# Mutating a minibinder against sulfopyruvate decarboxylase

The target is the alpha subunit of a Streptomyces sulfopyruvate decarboxylase: MTDIASVLTTWCPDLCVATPCGVLAPLLGRLQEHHSGFRYVHREDNAVALAVGTALAGGRGAVLMQNSGFGQSVNVLASLVEPFDVPLGLVVSMRGTGVDGTRENRGMGRVTIPVLEHLGLPWRMLGGDDQHSAVTWFETMLADRAGPAVLLVPPESFGWSAAQ

The starting design is an 82-residue minibinder: MKIELEEIPLKEGRKVIEVTIEDDDGDYFVAPVAKLPDGRVKLVLGANSPNGKPEIIDISEVSDDEEIKKAIKEVKELFKER

Folding the sequences together gives this model.
């Protein structure tokens, strides 16, 4: 969590725009407290559009959302982000995976990675085989403005648990 | 029709201007406007675009509607300041 907040503060200083997410809540709270460009918006596709506008203006920004919001954002990601290699960060919580058995999230849990692959958006999962490789990769992509970069966040990364 | 502009300051004096249009039915249209480093001004149509098609367009190509033209003039003035 602290590593991701530090990366975003350093390399996306212009904008961190989010929709509410329980899995990401500790990270969002830290950004809200320490990142002067942090803001909430109502819709994920509007958040992506704002990050695109920020990149066009020469700035550096990131979007934080739940994977259901990633699903809602497929159109804008496919139309504006991937085709033009727009440099922005995207942090997506992976509801419906691992210990998250919430029924209404299972569909997006199964399809998020396949959709990313079909869109051609590069991604890494936090807490994969190499302990810091995902965060290091994310930081490098953001620092170089190398294009869109997606960091996937498992449900347990910040202590979230389903209330069942 | 109601049109609102919000300046979103970025580092080094850059900005994005977020245009929000609320029609008489209460539906929202939100579009960021960015000035590129080369001076071109682009509007990002992502969410709730009029035909559901995300698009980046030059601000000179936007609607003939008089209220929208007035909002565009204001946006251009906001980008003239440094």
């Amino acid at each position: 969590m602290t590593d991701i907040a530090s990366v975003l503060t350093t390399w996306c200083p212009d904008l961190c725009v989010a929709t509410p997410c329980g899995v990401l809540a500790p990270l969002l709270g830290r950004l809200q407290e320490h990142h002067s460009g942090f803001r909430y918006v109502h819709r994920e596709d509007n958040a992506v559009a704002l990050a695109v506008g920020t990149a066009l203006a020469g700035g550096r920004g990131a979007v934080l959302m739940q994977n259901s919001g990633f699903g809602q954002s497929v159109n804008v990601l496919a139309s504006l982000v991937e085709p033009f290699d727009v440099p922005l960060g995207l942090v997506v919580s992976m509801r419906g995976t691992g210990v998250d058995g919430t029924r209404e999230n299972r569909g997006m849990g199964r399809v998020t990675i396949p959709v990313l692959e079909h869109l051609g958006l590069p991604w890494r999962m936090l807490g994969g085989d190499d302990q810091h490789s995902a965060v290091t990769w994310f930081e490098t992509m953001l620092a170089d403005r190398a294009g869109p970069a997606v960091l996937l966040v498992p449900p347990e990364s910040f202590g979230w648990s389903a209330a069942q | 029709m109601k049109i609102e502009l919000e300046e979103i300051p970025l580092k080094e004096g850059r900005k994005v201007i977020e245009v929000t249009i609320e029609d008489d039915d209460g539906d929202y249209f939100v579009a960021p406007v960015a000035k590129l480093p080369d001076g071109r001004v682009k509007l990002v149509l992502g969410a709730n675009s009029p035909n559901g098609k995300p698009e980046i367009i030059d601000i000179s190509e936007v609607s003939d509607d008089e209220e929208i033209k007035k909002a565009i003039k204001e946006v251009k003035e906001l980008f003239k300041e440094r």

The binder lays its strands across a target helix running from D45 to A57, whose face is made largely of small or nonpolar residues: A49, L50, V52, G53, L56 and A57. On one side lie the target's P13, D14, L15 and R39, and on the other a second helix presents N75, V76, S79 and L80.

All structures and binding effects here are computed predictions, not measurements. Each mutant is built from and compared with the best design so far, called the reference.

## 1. A47I

Mutant: A47I; predicted classification: affinity-reducing. In a binder loop, alanine rests against target D45. Isoleucine meets target N46 instead, while binder L36 loses target L56 and binder G52 loses its backbone hydrogen bond to target N75. The branched side chain may nudge the binder out of position. The starting design remains the reference.

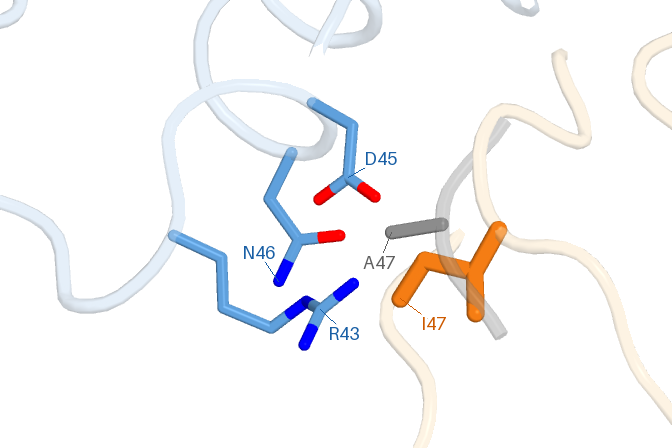
A47I near target R43, D45 and N46, with the old side chain gray, the new one orange and target residues blue. Each close-up shows one of several predicted models, with close polar atoms joined by dashes; a bond that most other predictions lack is treated as absent in the text.

## 2. E18Y + A34S

Think of E18Y + A34S as a predicted downgrade to binding. On strand 2, glutamate only grazes target L50, whereas tyrosine lies against L15 and L50 and hydrogen-bonds to T54. On strand 3, alanine covers target G53 and A57; serine bonds to the G53 backbone and touches L56 and A57.

Binder L10 gains target A57 and binder Y28 gains target H42, but binder I8 loses target R39 and L50, and L10 loses T54. Disturbing strand 1 may cost more than the new bonds repay.

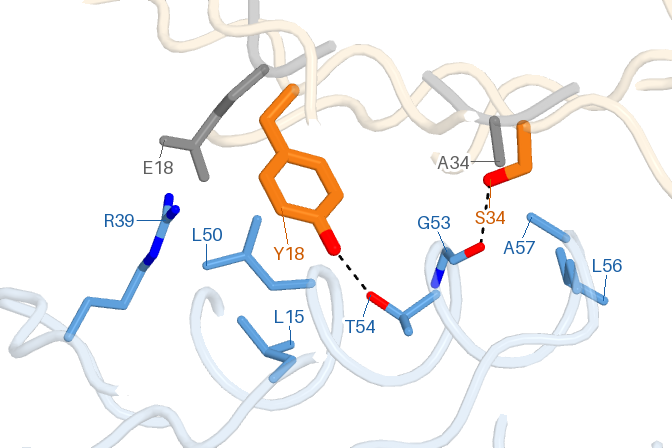
E18Y + A34S among target L15, R39, L50, G53, T54, L56 and A57.

## 3. R14I + L36F

Set against the reference, R14I + L36F is far inferior in modelled binding. Binder R14, on strand 2, normally meets target G58, and binder L36, on strand 3, meets target L56. The mutant cannot be placed reliably, so either the lost arginine or the bulkier ring could be responsible.

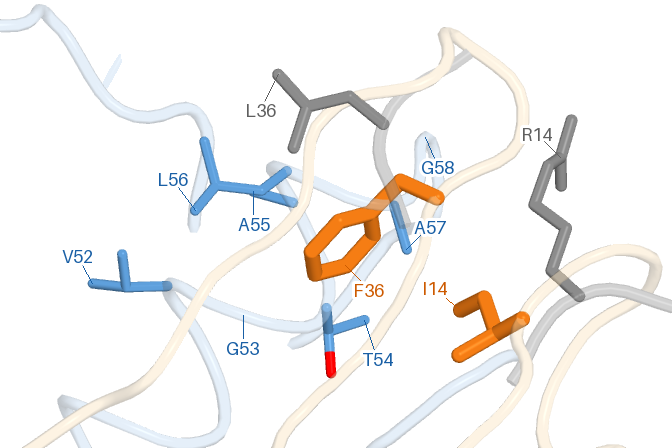
R14I + L36F laid onto the reference pose, beside target V52 through G58.

## 4. V44L + G46A

Mutant: V44L + G46A; predicted classification: strongly affinity-reducing. Binder V44, on strand 4, fits against target A49 and V52, while loop residue G46 skims target A49 and V76. Both mutations add bulk, and no dependable complex emerges. Crowding is plausible, though the two effects cannot be separated.

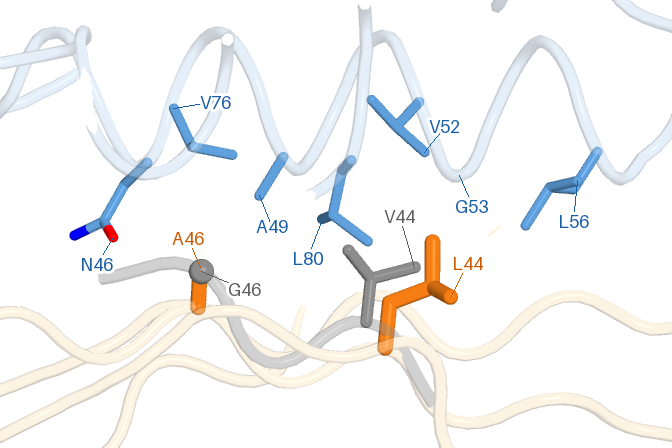
V44L + G46A with target residues including A49, V52 and V76.

## 5. V16H

Think of V16H as a major downgrade to predicted binding. This strand 2 valine makes only glancing contact with target L50, G53, T54 and A57, yet histidine leaves the binder's placement uncertain. A larger, polar ring probably has trouble fitting into this mostly nonpolar space.

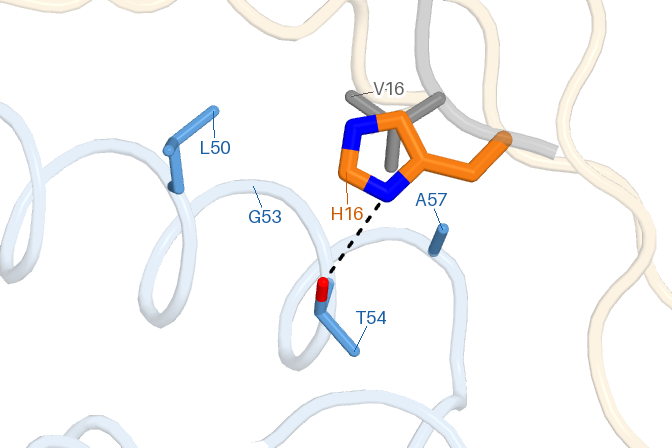
V16H facing target L50, G53, T54 and A57.

## 6. R14S

Compared with the reference, R14S is predicted to bind far more weakly. Arginine reaches target G58, just past the end of the helix; with serine, no clear binding arrangement appears. Length or positive charge may matter here, which suggests that losing R14 could also have hurt mutant 3.

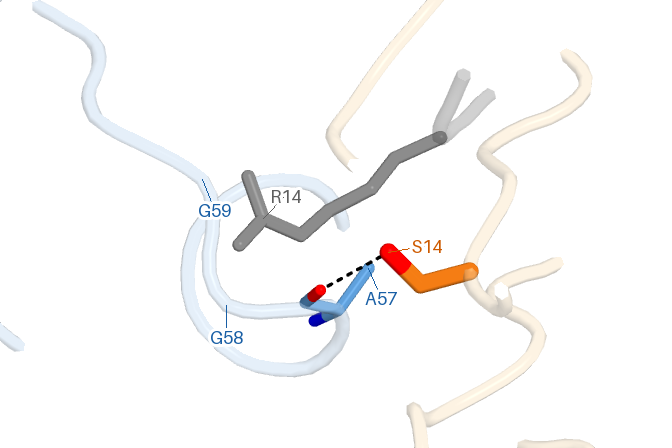
R14S beside target A57, G58 and G59.

## 7. Y28K + A47G

Mutant: Y28K + A47G; predicted classification: affinity-enhancing. Neither tyrosine nor lysine at position 28, on strand 3, keeps a consistent hold on the target. Glycine at 47 loosens the loop's contact with target D45. The contacts don't explain the gain, though loop flexibility or altered charge might. Both mutations carry forward into the new reference.

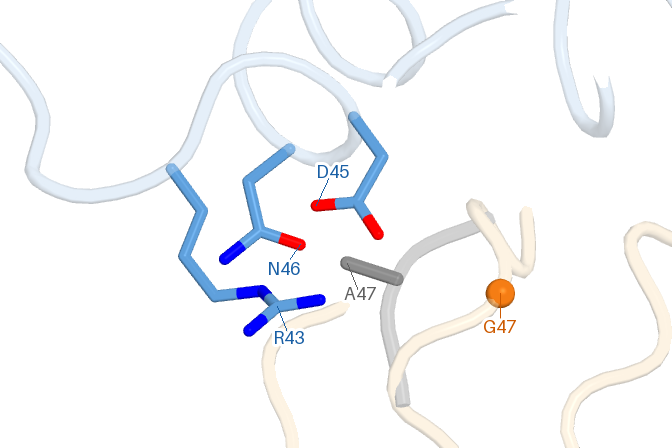
A47G near target R43, D45 and N46.

## 8. K35G

Think of K35G as a downgrade to computed binding. The strand 3 lysine brushes target L56 and A57, and glycine brushes only A57. With so little changing at the interface, the cause may lie within the binder, since glycine tends to destabilize strands.

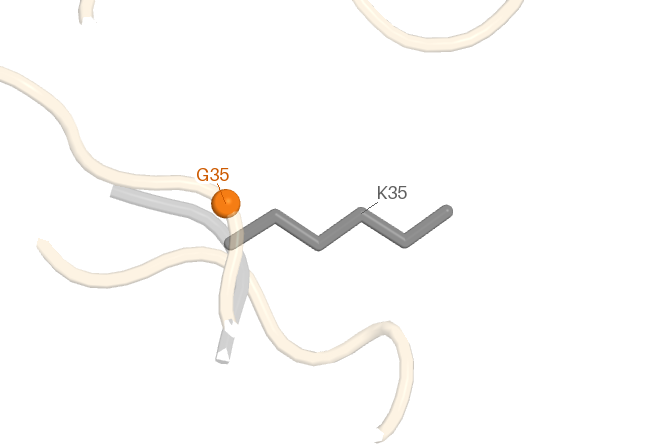
K35G, with no target residue close enough to draw.

## 9. P54D + I56S

Against the reference, the modelled binding of P54D + I56S is far inferior. The binder's loop proline nestles among target N75, V76, S79 and L80, and its strand 5 isoleucine spans target L56 and L80. With both made polar, the binder finds no convincing position, plausibly because it has lost a hydrophobic patch.

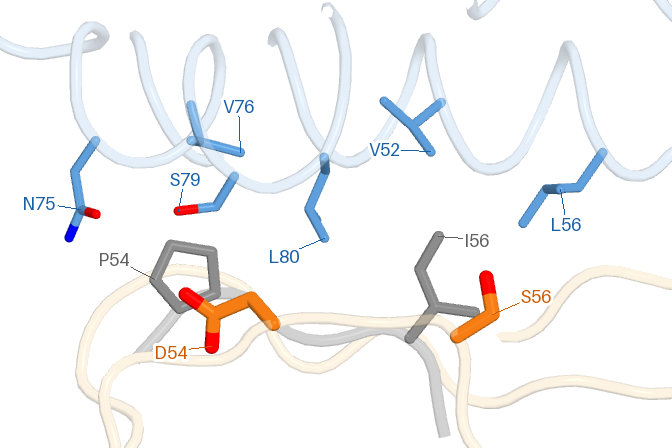
P54D + I56S laid onto the reference pose, with target V52, L56, N75, V76, S79 and L80.

## 10. A34L

Mutant: A34L; predicted classification: affinity-reducing. Alanine sits over target G53 and A57, while leucine reaches L56 and A57. Binder L10 and E18 pick up contacts, but binder E6 loses its salt bridge to target R39, and binder I8 leaves target R39 and L50. The longer side chain may shift how the sheet lies on the helix.

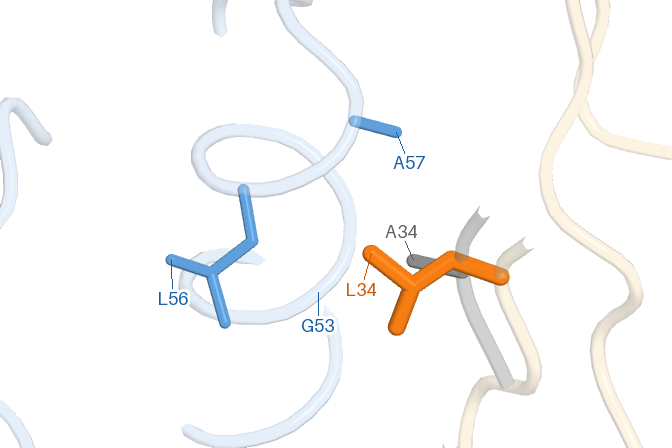
A34L facing target G53, L56 and A57.

## 11. E18P + L36F

Think of E18P + L36F as a severe predicted downgrade. In the reference, binder E18 lightly touches target L50 and binder L36 leans on target L56; the mutant has no trustworthy placement. Proline removes a backbone hydrogen-bond donor and could disrupt strand 2. L36F again comes with a partner, so its own effect is unknown.

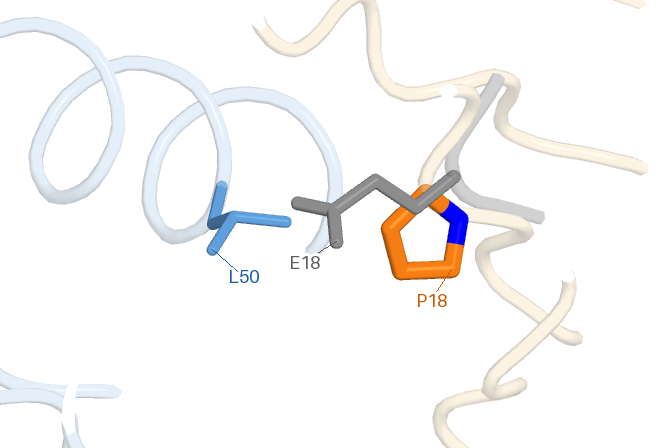
E18P beside target L50.

## 12. L10I + V44Y

The L10I + V44Y mutant falls far below the reference in predicted binding. Binder L10, on strand 1, normally contacts target D14 and T54, and binder V44 contacts target A49 and V52. No reliable complex remains to inspect. Enlarging position 44 is a suspect, as in mutant 4, but neither mutant isolates it.

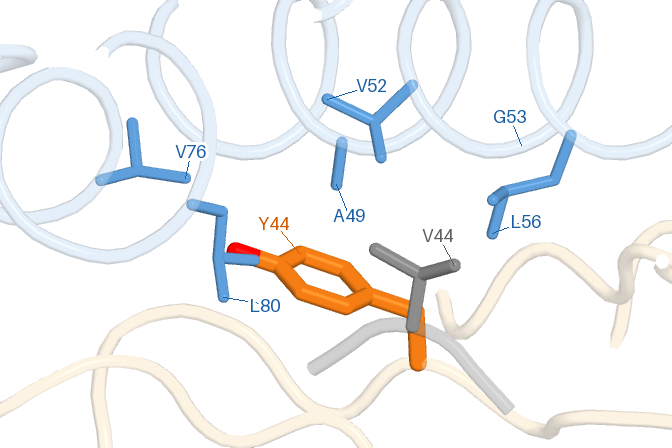
V44Y laid onto the reference pose, near target A49, V52, G53, L56, V76 and L80.

## 13. P54E

Mutant: P54E; predicted classification: strongly affinity-reducing. This single mutation turns proline's fit against target N75, V76, S79 and L80 into an unresolved binding mode. A flexible, charged glutamate is probably a poor substitute for a compact ring that both shapes the loop and covers nonpolar surface.

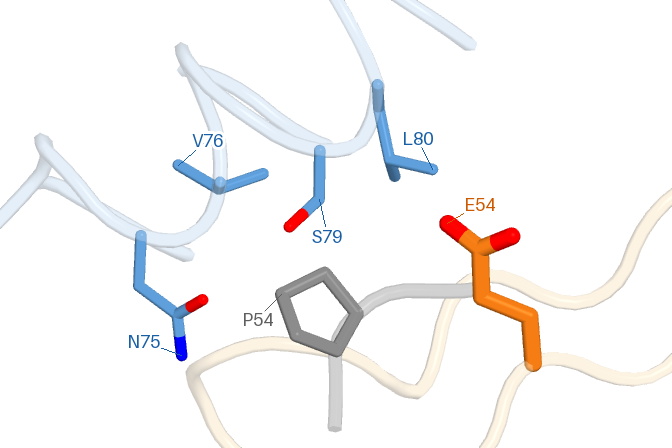
P54E laid onto the reference pose, with target N75, V76, S79 and L80.

## 14. P32V

Think of P32V as a predicted upgrade to binding. Valine occupies the same spot as proline, against target A49 and L50. Binder V30 gains contact with target N46 and binder P37 with target A57, although binder I8 loses L50. Valine suits a strand much better than proline does, so it may steady strand 3 while keeping the contact nonpolar. This mutant becomes the reference.

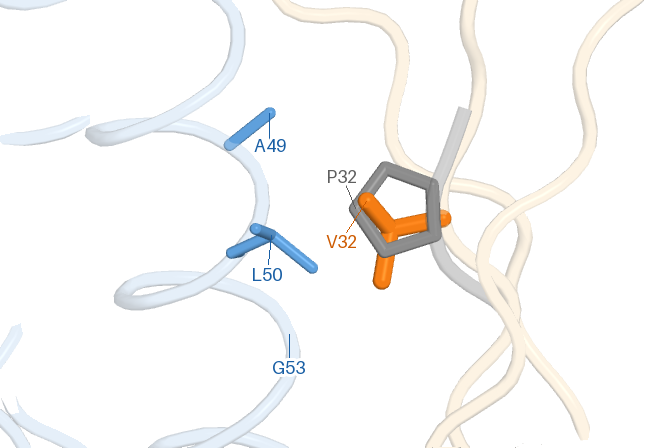
P32V over target A49, L50 and G53.

## 15. L10A

Set against the new reference, L10A shows inferior modelled binding. Leucine bridges target D14 and T54, and alanine holds neither. Binder K11 also stops packing against D14, while binder R14 trades a hydrogen bond to the target A57 backbone for a salt bridge with D14. Binder I8 regains target L50, but that apparently cannot replace leucine's reach.

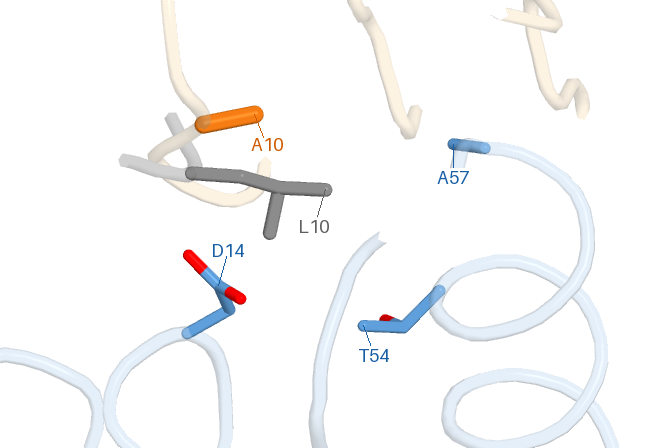
L10A near target D14, T54 and A57.

## 16. A34V + P54D

Mutant: A34V + P54D; predicted classification: affinity-reducing. Valine keeps alanine's contact with target G53 and adds L56 and A57. Aspartate hydrogen-bonds to target N75 and the V76 backbone and still touches V76, but gives up proline's contacts with S79 and L80.

Binder G46 gains a backbone bond to target N46, as binder G52 loses its bond to N75. Aspartate can thus be accommodated in the model, though its polar bonds may not repay the lost packing. Valine could also share the blame.

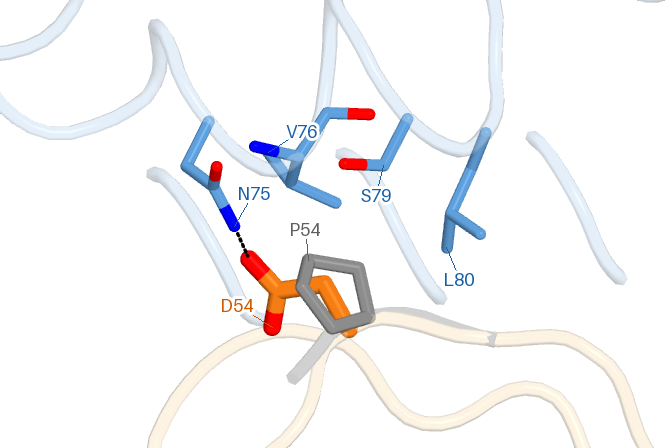
P54D among target N75, V76, S79 and L80.

## 17. V32I

Think of V32I as neutral for predicted binding. Isoleucine covers target A49 and L50 just as valine does. Binder I8 recovers L50, while binder R14 and P37 lose their links to target A57. Both side chains are nonpolar and favor strands, which may explain the tie. The reference keeps valine.

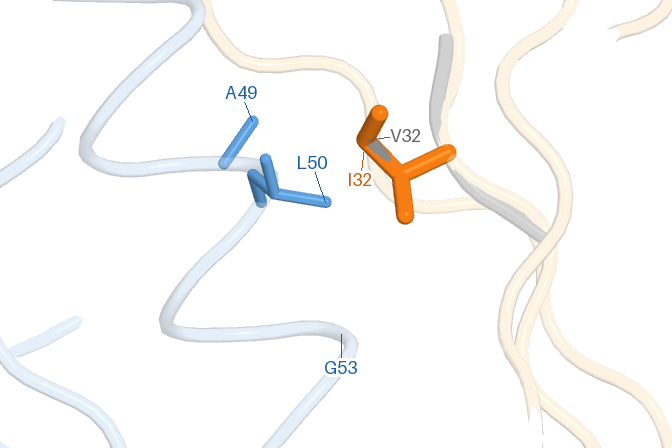
V32I over target A49, L50 and G53.

## 18. I8M

Next to the reference, I8M is about the same in computed binding. On strand 1, isoleucine touches target R39, and methionine extends to L15 and L50 as well. Binder E18 adds a salt bridge to R39, and binder N48 settles against target N46. The extra contacts bring no clear benefit, perhaps because methionine is costly to hold still, and isoleucine stays.

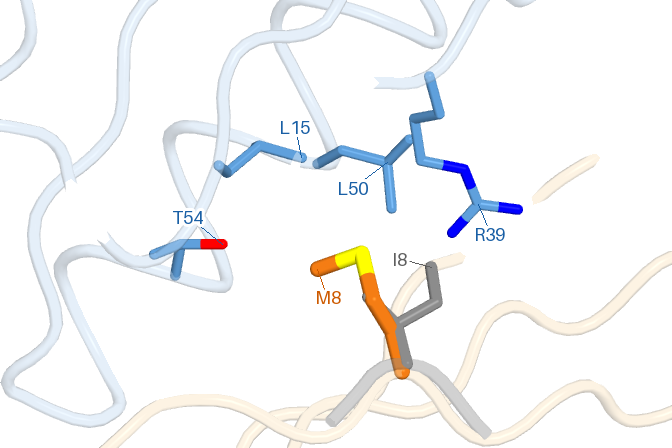
I8M beside target L15, R39, L50 and T54.

## What this target wants

The best design overall is mutant 14, which carries Y28K + P32V + A47G and is predicted to bind better than the start, with a confidently modelled interface: MKIELEEIPLKEGRKVIEVTIEDDDGDKFVAVVAKLPDGRVKLVLGGNSPNGKPEIIDISEVSDDEEIKKAIKEVKELFKER

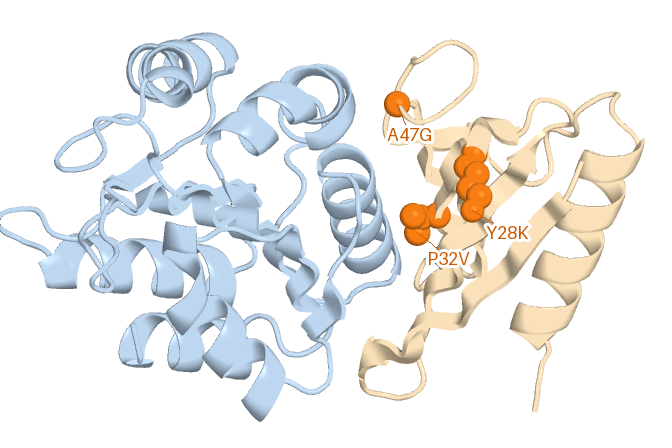
The final complex, with the target pale blue, the binder pale orange and side chains that differ from the start as orange spheres.

The predictions favor a sheet of compact, nonpolar side chains over the target's central helix. That means valine or isoleucine at binder position 32 against target A49 and L50, alanine at 34 over target G53, and valine at 16. Binder V44, L36 and I56 complete this face against target A49, V52, L56 and L80, although they are only ever mutated in pairs with other positions.

Around the edges, the predictions favor the binder's L10 reaching target D14 and T54, its R14 at target A57 and G58, and its P54 against the second helix. Binder E6, K11, N48 and G52 supply polar links to target R39, D14, N46 and N75, respectively. Binder position 8 accepts isoleucine or methionine, and lysine at 28 with glycine at 47 is favored as a pair.

The models argue against histidine at binder position 16, leucine at 34, isoleucine at 47, short replacements at 10 or 14, glycine at 35 and acidic residues at 54. Added contacts alone are a poor guide, since several mutants gain them without any improvement in predicted binding.